# Designing a minibinder for a RapZ C-terminal domain

A tryptophan sits on one helix of this site, with an exposed strand edge nearby. The target is a RapZ C-terminal domain-containing protein from Kitasatospora, possibly just one domain of it, and the binder is an 87-residue minibinder.

Target sequence: MRPTINIISLGLGHAPAPRTDVPVIDMRPFRDPHVTPDMRNRTALDDDITTHVLNTPGVREHLDAAVAEIVSYATGPGRHQDTITVVTACVGGRHRAPAAAWRIGALLSNKGWDVNVDHRDLHRPVIER

Starting binder: MKDKEYFKSFIKQLDQLSNTNVKLRVTVGDETVEMTREVVEKLKEVKEEVKEKGITDIEEVRKLLKEKFKDADDKKIDALLIIFLLL

Predicted complex (target, then binder):
């Protein structure tokens, strides 16, 4: 029985801070898509956030390396764990971290792993009352 | 069409999942969506309709999601909308 992989995307600018006992896949070195303040009226069609992040130089290589490390741990030292938890992080938790978690999750699921993706800080900007 | 390559980078990965027993769950807030073949196909259909009709209003997208996911409550529809916007 393989471990379940839990991927939590979050913004380091938001509380609470990530747990110190889980690895953090840090997206801060990569350019954030520039989002001007005038884009408050943006629609679903205007923003392909995940594609912009994944097309940033170095990102796909960074995430491929993360997947390889997760698989290596999950098939080696961590193979008897019920779950393995990793964090993807950027400052705001709305762009780079969610895109990274989605990509890593899709790649692992495609390799046959059981995956949970939790976008911790994404829901607040989109859910308005 | 020219925009479908960008969709296909993520949708292609999801299509490969639909050829196996998909075990991908996505949580937003306190709602979890299991990304089954049915869910993926419905999301793809909404994406295509949004493109074809030039829909630019989030509330129109929400209405389409309600039509595709008739058994989902409002909380589940909100989670599906967030997932839709990420893709």
């Amino acid at each position: 029985m393989r471990p379940t992989i839990n991927i939590i995307s979050l913004g380091l600018g938001h509380a609470p801070a990530p747990r110190t006992d889980v690895p953090v896949i840090d997206m801060r070195p990569f350019r954030d898509p520039h989002v001007t303040p005038d884009m408050r009226n943006r629609t679903a069609l205007d923003d392909d956030i995940t594609t912009h992040v994944l097309n940033t130089p170095g990102v796909r290589e960074h995430l491929d390396a993360a997947v390889a490390e997760i698989v290596s741990y999950a098939t080696g030292p961590g193979r008897h764990q019920d779950t393995i938890t990793v964090v993807t992080a950027c400052v705001g938790g709305r762009h780079r971290a969610p895109a990274a978690a989605w990509r890593i999750g899709a790649l692992l699921s495609n390799k046959g792993w059981d995956v949970n993706v939790d976008h911790r800080d994404l829901h607040r900007p989109v859910i308005e009352r | 069409m020219k925009d479908k390559e960008y969709f296909k980078s993520f949708i292609k990965q999801l299509d490969q999942l639909s050829n196996t027993n998909v075990k991908l769950r996505v949580t937003v807030g306190d709602e979890t969506v299991e990304m089954t073949r049915e869910v993926v196909e419905k999301l793809k259909e909404v994406k295509e309709e949004v493109k074809e009709k030039g829909i630019t209003d989030i509330e129109e997208v929400r209405k389409l999601l309600k039509e595709k996911f008739k058994d989902a409550d409002d909380k589940k529809i909100d989670a599906l909308l967030i997932i839709f916007l990420l893709l």

Every structure and outcome here is a computed view of the interface, not a laboratory measurement.

At the start, binder K23, R25 and T27 on strand 1 form backbone hydrogen bonds with target V115, V117 and H119. Binder F10, V26, M35 and L87 gather around the target's tryptophan, W102. Each mutant is built on and compared with the current lead, initially the starting binder. Edits always refer to binder positions.

## The strand edge and the tryptophan

What does L17T+K23H+L24W do to complex formation?

Prediction: Complex formation is disfavoured. In the current lead, L17 on helix 1 rests against target S109 and N110, K23 pairs with target V115, and L24 fits against target G105 and V115. The mutant cannot be placed reliably. Tryptophan may be too bulky at position 24, but any of the edits could be responsible.

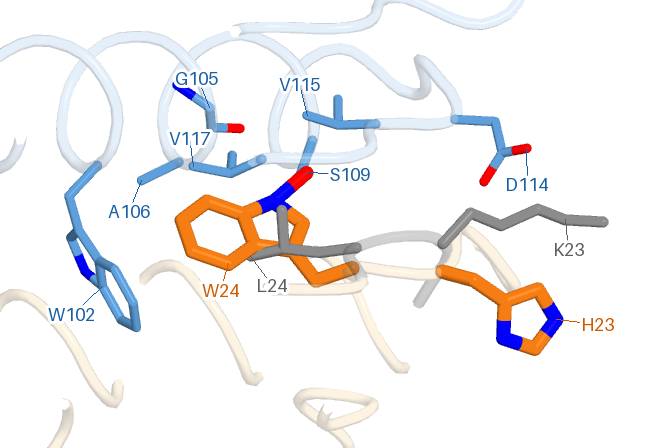
L24W and K23H near target G105, D114 and V115, with old side chains gray, new ones orange and target residues blue. Only one of the repeated predictions is pictured each time, with dashes for its possible hydrogen bonds; the description keeps to bonds found in a majority of the models.

Where does F10Y+L24M stand relative to the current lead?

Prediction: About level, so neither edit is kept. On helix 1, Y10 lies against target W102 as phenylalanine does. The flexible M24 keeps target G105 and trades V115 for W102 and V117. The binder shifts, and its L17 gains target A106, without a net benefit.

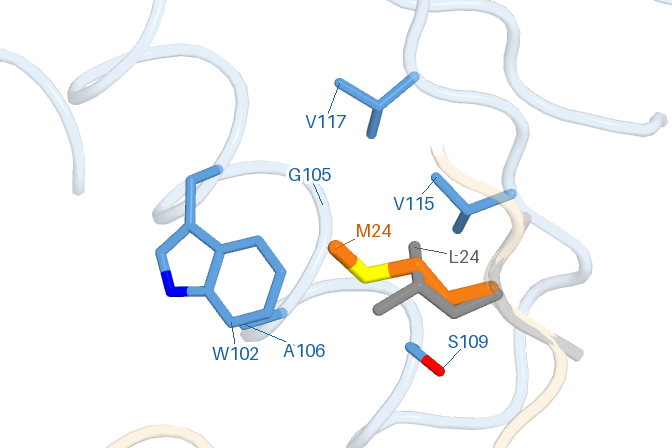
L24M among target W102, G105, V115 and V117.

Is Q13S+R25L+V28E expected to be the better binder?

Prediction: No, it is far poorer, and no dependable pose emerges. Leucine cannot reproduce R25's salt bridge to target D114. Binder Q13 only grazes the target helix, and V28 only grazes target H119, though glutamate there may bring a costly charge into the interface.

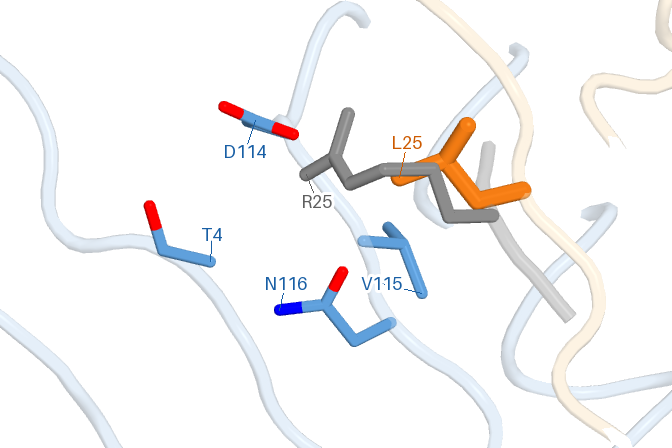
R25L, laid onto the earlier pose, beside target D114, V115 and N116.

After F10Y+G29A, how does modelled binding compare?

Prediction: It is better, and this mutant becomes the current lead. In the loop after strand 1, alanine's added methyl group turns a glancing contact with target H123 into packing. Binder L24 gains target W102 and V28 gains target L122, while Y10 has no stable partner. Neither edit is tested alone, so the credit cannot be divided.

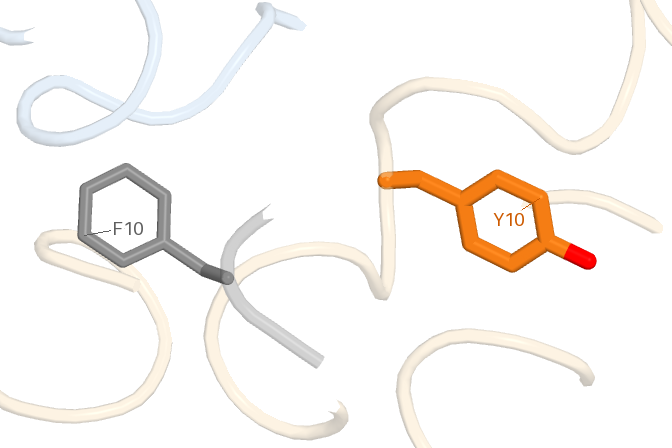
F10Y, with the old binder laid onto the new pose and no target residue close enough to draw.

Is F7L+R25H+A72Y expected to increase affinity?

Prediction: No, a large decrease is expected. H25 keeps the backbone pairing but loses the salt bridge to target D114 and the hydrogen bond to N116. Positions 7, on helix 1, and 72, in a loop, make no lasting target contact before or after. The binder moves, gaining contacts with target S109, G112 and L45 while giving up others with D114, L122 and A44.

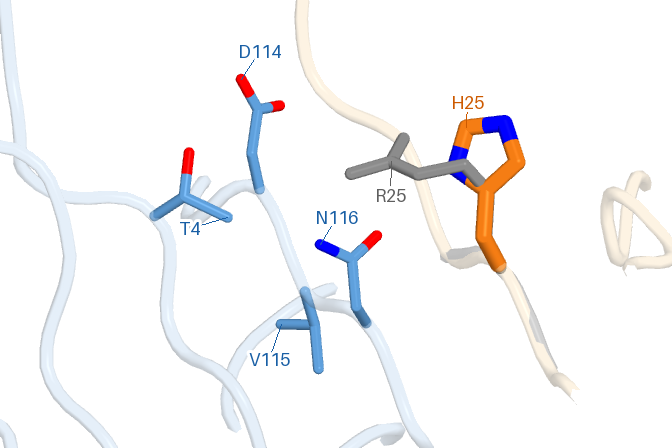
R25H beside target D114, V115 and N116.

How does L17R+R25H affect complex formation?

Prediction: It is strongly disfavoured. In the current lead, L17 lies against target W102 and A106, a nonpolar patch that may suit arginine poorly. Histidine, shorter and mostly uncharged, is also an unlikely substitute for R25 opposite target D114. Both ideas are inferences, since the mutant's placement is uncertain.

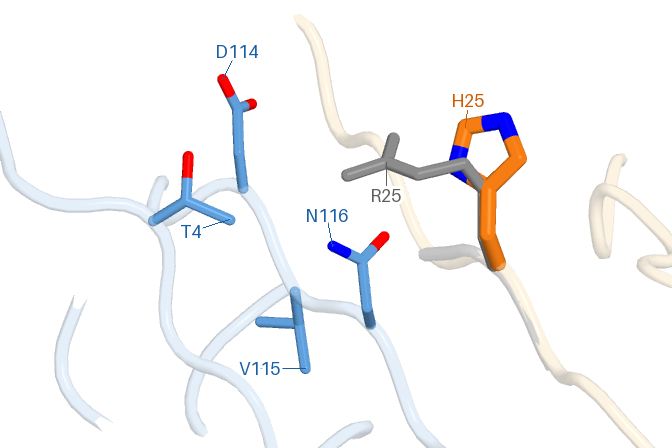
R25H with target T4, D114, V115 and N116.

Where does Y10F+A29G+F84L rank against the current lead?

Prediction: Far behind. This mutant undoes both retained edits and changes a helix 4 residue that only brushes target A44. F10 now packs against target W102, R103 and A106, but G29 scarcely reaches target H123, and L84 has no stable contact. Binder L24, V28 and V50 lose target W102, L122 and A44, respectively. Richer packing at one position need not improve the whole interface.

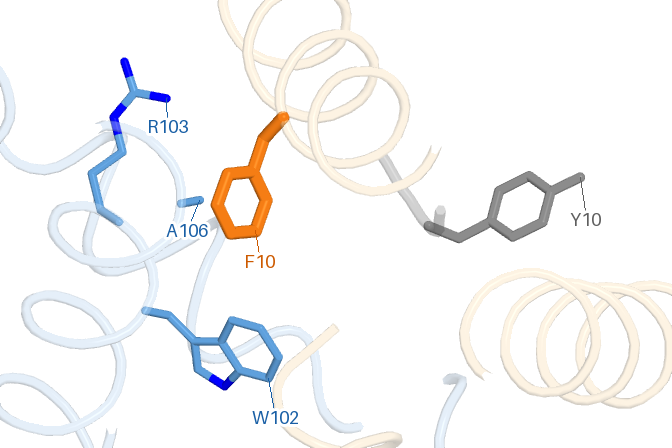
Y10F near target W102, R103 and A106, with the old binder laid onto the new pose.

## Helix 1 and the strand beside it

Is K4F+S9E+Q13G predicted to bind better than the current lead?

Prediction: Yes, far better, and all three edits carry forward. The pose shifts, and E9 forms a salt bridge with target R103. Position 13 gives up packing with target T50 and a hydrogen bond to T51, while binder Y6 settles against target T51 and L54 and hydrogen-bonds to N55. F4, in the opening loop, only skims target D48 and T51. The new charge and smaller residue may together help helix 1 reseat.

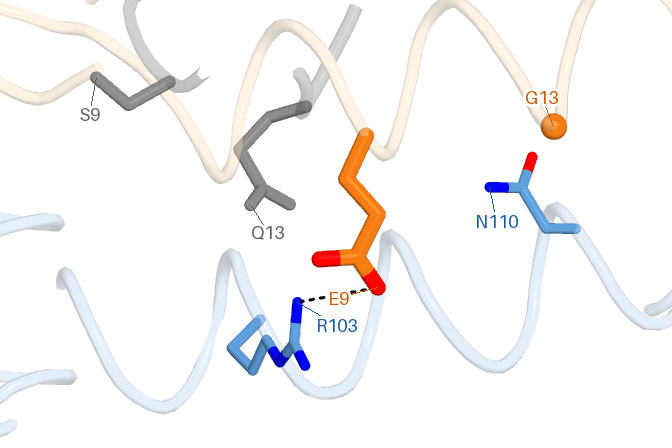
Q13G and S9E near target R103 and N110, with the old binder laid onto the new pose.

Following D3Q+L17I+A29P, how does the binder compare?

Prediction: It binds much worse, with no trustworthy pose. In the current lead, loop residue D3 brushes target D48, L17 meets target N110, and A29 meets target H123. Proline may distort the loop after the strand, and isoleucine is less comfortable in a helix than leucine, but neither effect is isolated.

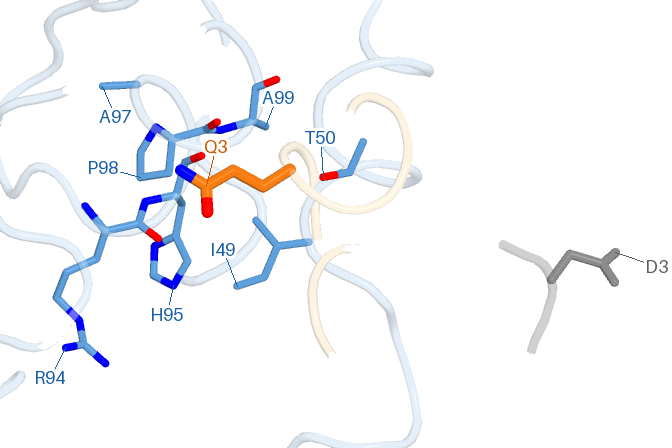
D3Q, laid onto the earlier pose, with target I49, T50, R94 and P98.

Should E9T+K23I raise the computed affinity?

Prediction: No, it falls sharply. Neutral T9 loses the salt bridge to target R103. I23 keeps its backbone bond to target V115 but loses lysine's salt bridge to D114 and packing with S109 and W113. Binder Y6 also loses its bond to target N55, and F7 leaves target W102. Removing the charge pairs is a plausible cause.

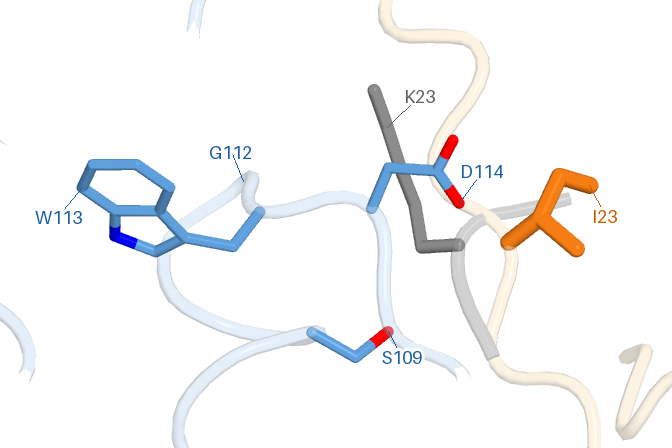
K23I beside target S109, W113 and D114.

## Helix 4, the chain ends and their neighbours

What effect does E9I+R25L+L86M have on complex formation?

Prediction: It is heavily disfavoured, and no convincing arrangement appears. Isoleucine cannot form a salt bridge with target R103. On helix 4, methionine replaces a leucine nestled against target I49, P98 and H119. R25 makes only backbone bonds in this lead, so its contacts do not show what that edit might cost.

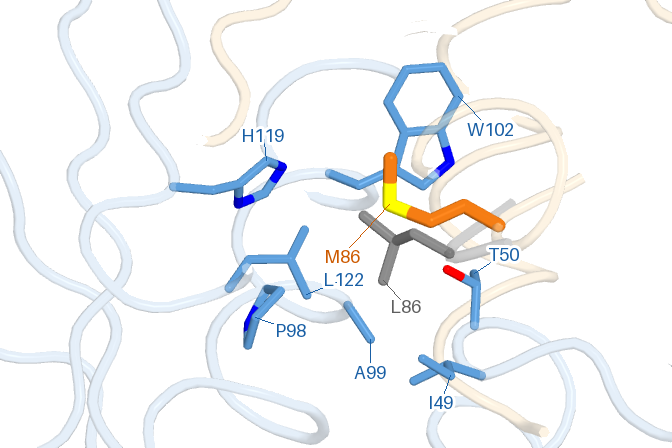
L86M, laid onto the earlier pose, among target I49, T50, P98 and H119.

Where does R25H+L85G place relative to the current lead?

Prediction: Far behind, without a reliable pose. L85 only lightly touches target A44, L45, D48 and I49, and histidine could in principle keep R25's backbone bonds, so the contacts explain little. Glycine may destabilize helix 4.

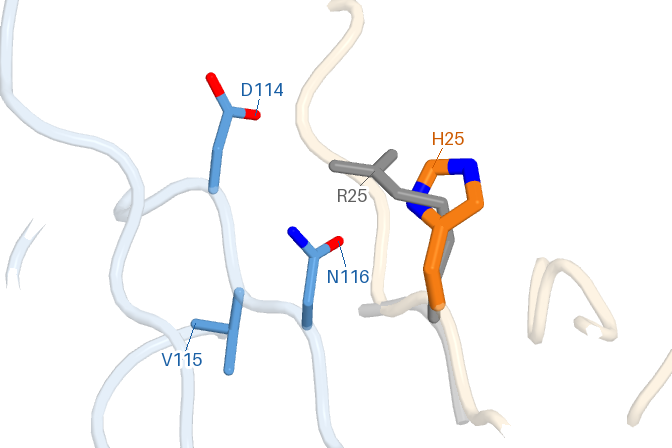
R25H next to target D114, V115 and N116.

Does E5D+L86N make a better modelled binder?

Prediction: No, a poorer one. On helix 1, D5 loses faint contacts with target T51 and N55. N86 retains the backbone bonds to target T50 but exchanges packing with I49, P98 and H119 for L122. A polar amide may fit this largely nonpolar spot less well than leucine.

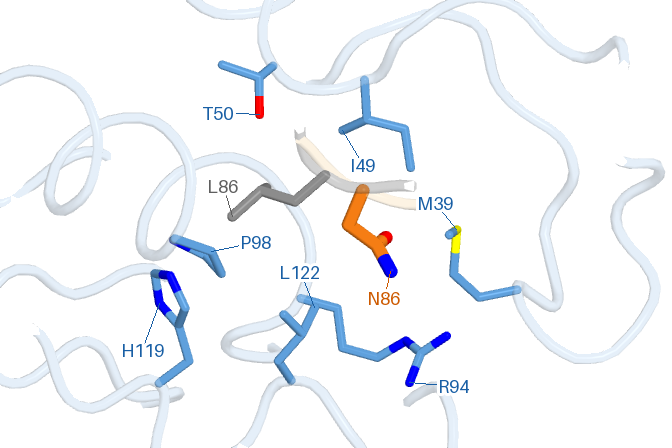
L86N among target I49, T50, P98, H119 and L122.

With M1V+T27N+L85W, how does predicted binding compare?

Prediction: It is comparable, and the current lead stays. At the chain's start, V1 gains backbone bonds to target L45 and D46, and W85 gains one to target I49. N27 preserves threonine's strand pairing and its contact with target D118, consistent with a role played mainly by the backbone. Packing elsewhere is both gained and lost.

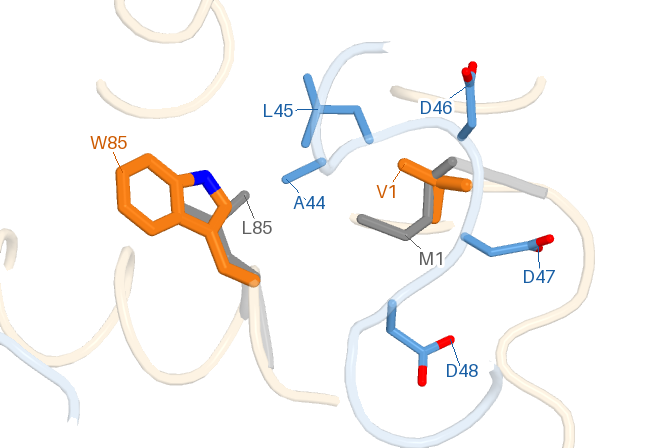
L85W and M1V near target A44, L45, D46 and D48.

Is a gain in affinity expected from M1I+Y6K+L86I?

Prediction: No, a large loss is expected. In the current lead, Y6 lies against target T51, L54, R60 and R103 and hydrogen-bonds to N55 and R60. K6 holds none of these, perhaps repelled by the arginines. I1 has no settled contact, and I86 keeps its bonds to target T50 but moves its packing to L122. The binder shifts, and despite new hydrogen bonds from G13 and Q16, it loses E9's salt bridge and the packing of F7 and Y10 against target W102.

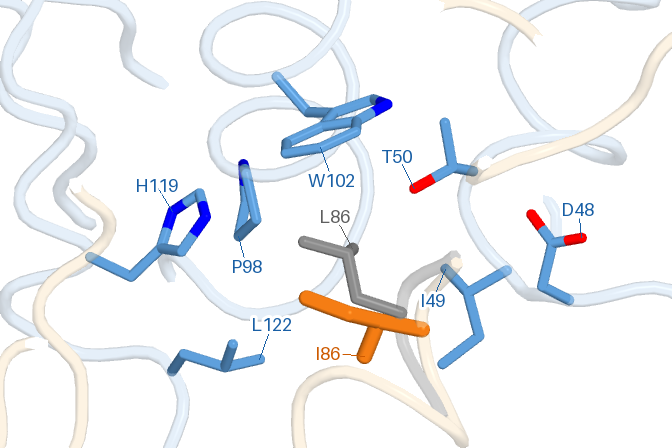
L86I among target I49, T50, P98, H119 and L122.

What does M1Q+V26I+K47Y do to complex formation?

Prediction: It is favoured, and this mutant becomes the current lead. On strand 1, I26 is one carbon larger than valine and packs against target W102, which valine hardly reaches. Q1 only brushes target L45 and D46, but neighbouring K2 gains a backbone bond to target L45 and a salt bridge to D48. Y47, on helix 2, has no regular target partner, and L86 loses target I49 and a backbone bond to T50. The gain could come from the strand, the chain's start or both.

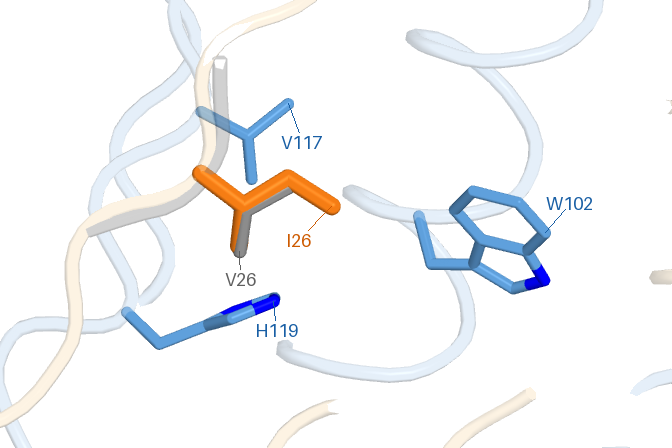
V26I beside target W102, V117 and H119.

Where does Y6D+L86I stand against the current lead?

Prediction: Far behind. D6 forms salt bridges with target R60 and R103 but gives up tyrosine's broad packing and its bond to N55. I86 keeps leucine's contacts with target T50 and L122. Binder K2 and L85 lose contacts with target L45, and L14 loses its bond to target N110. Mutants with either charge at position 6 fare badly, suggesting that the ring matters, although both also carry L86I.

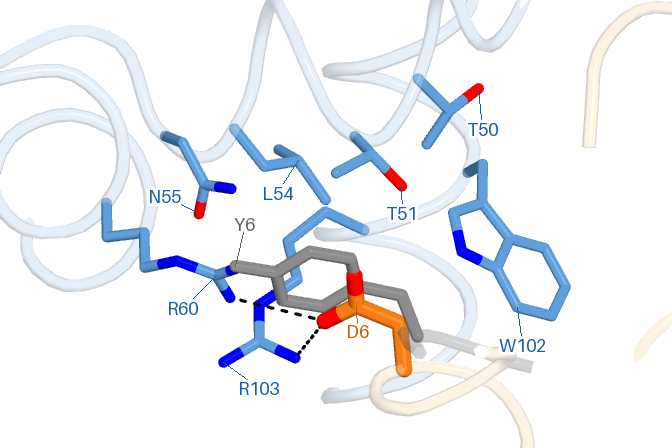
Y6D among target T51, L54, N55, R60 and R103.

## The whole interface

The best design overall carries M1Q+K4F+S9E+F10Y+Q13G+V26I+G29A+K47Y. It is predicted to bind far better than the starting binder, through a confidently modelled interface.

Final binder: QKDFEYFKEYIKGLDQLSNTNVKLRITVADETVEMTREVVEKLKEVYEEVKEKGITDIEEVRKLLKEKFKDADDKKIDALLIIFLLL

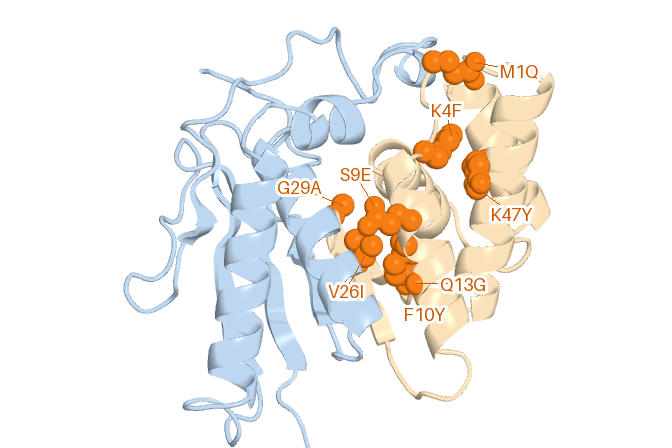
The final complex, with the target pale blue, the binder pale orange and side chains that differ from the start as orange spheres.

The predictions favour a binder strand that pairs through positions 23, 25 and 27 with target V115, V117 and H119, followed by alanine at 29 against target H123. Position 27 appears to accept threonine or asparagine. Lysine at 23 and arginine at 25, near target D114, are worth keeping: every mutant replacing either falls behind, though always with other edits present.

They also favour surrounding target W102 with aromatic and aliphatic side chains, here binder F7, Y10, I26 and L87. The preferred helix 1 offers tyrosine at 6 for packing and hydrogen bonding, and glutamate at 9 for target R103. Binder K2 pairs with target D48, while nonpolar I58, L81, I82, L85 and L86 cover target M39, L45 and L122.

As far as combined edits can show, the predictions argue against a charge at position 6, a neutral residue at 9, and replacing leucine at 17 or 86. They also counsel caution with proline at 29 and glycine at 85.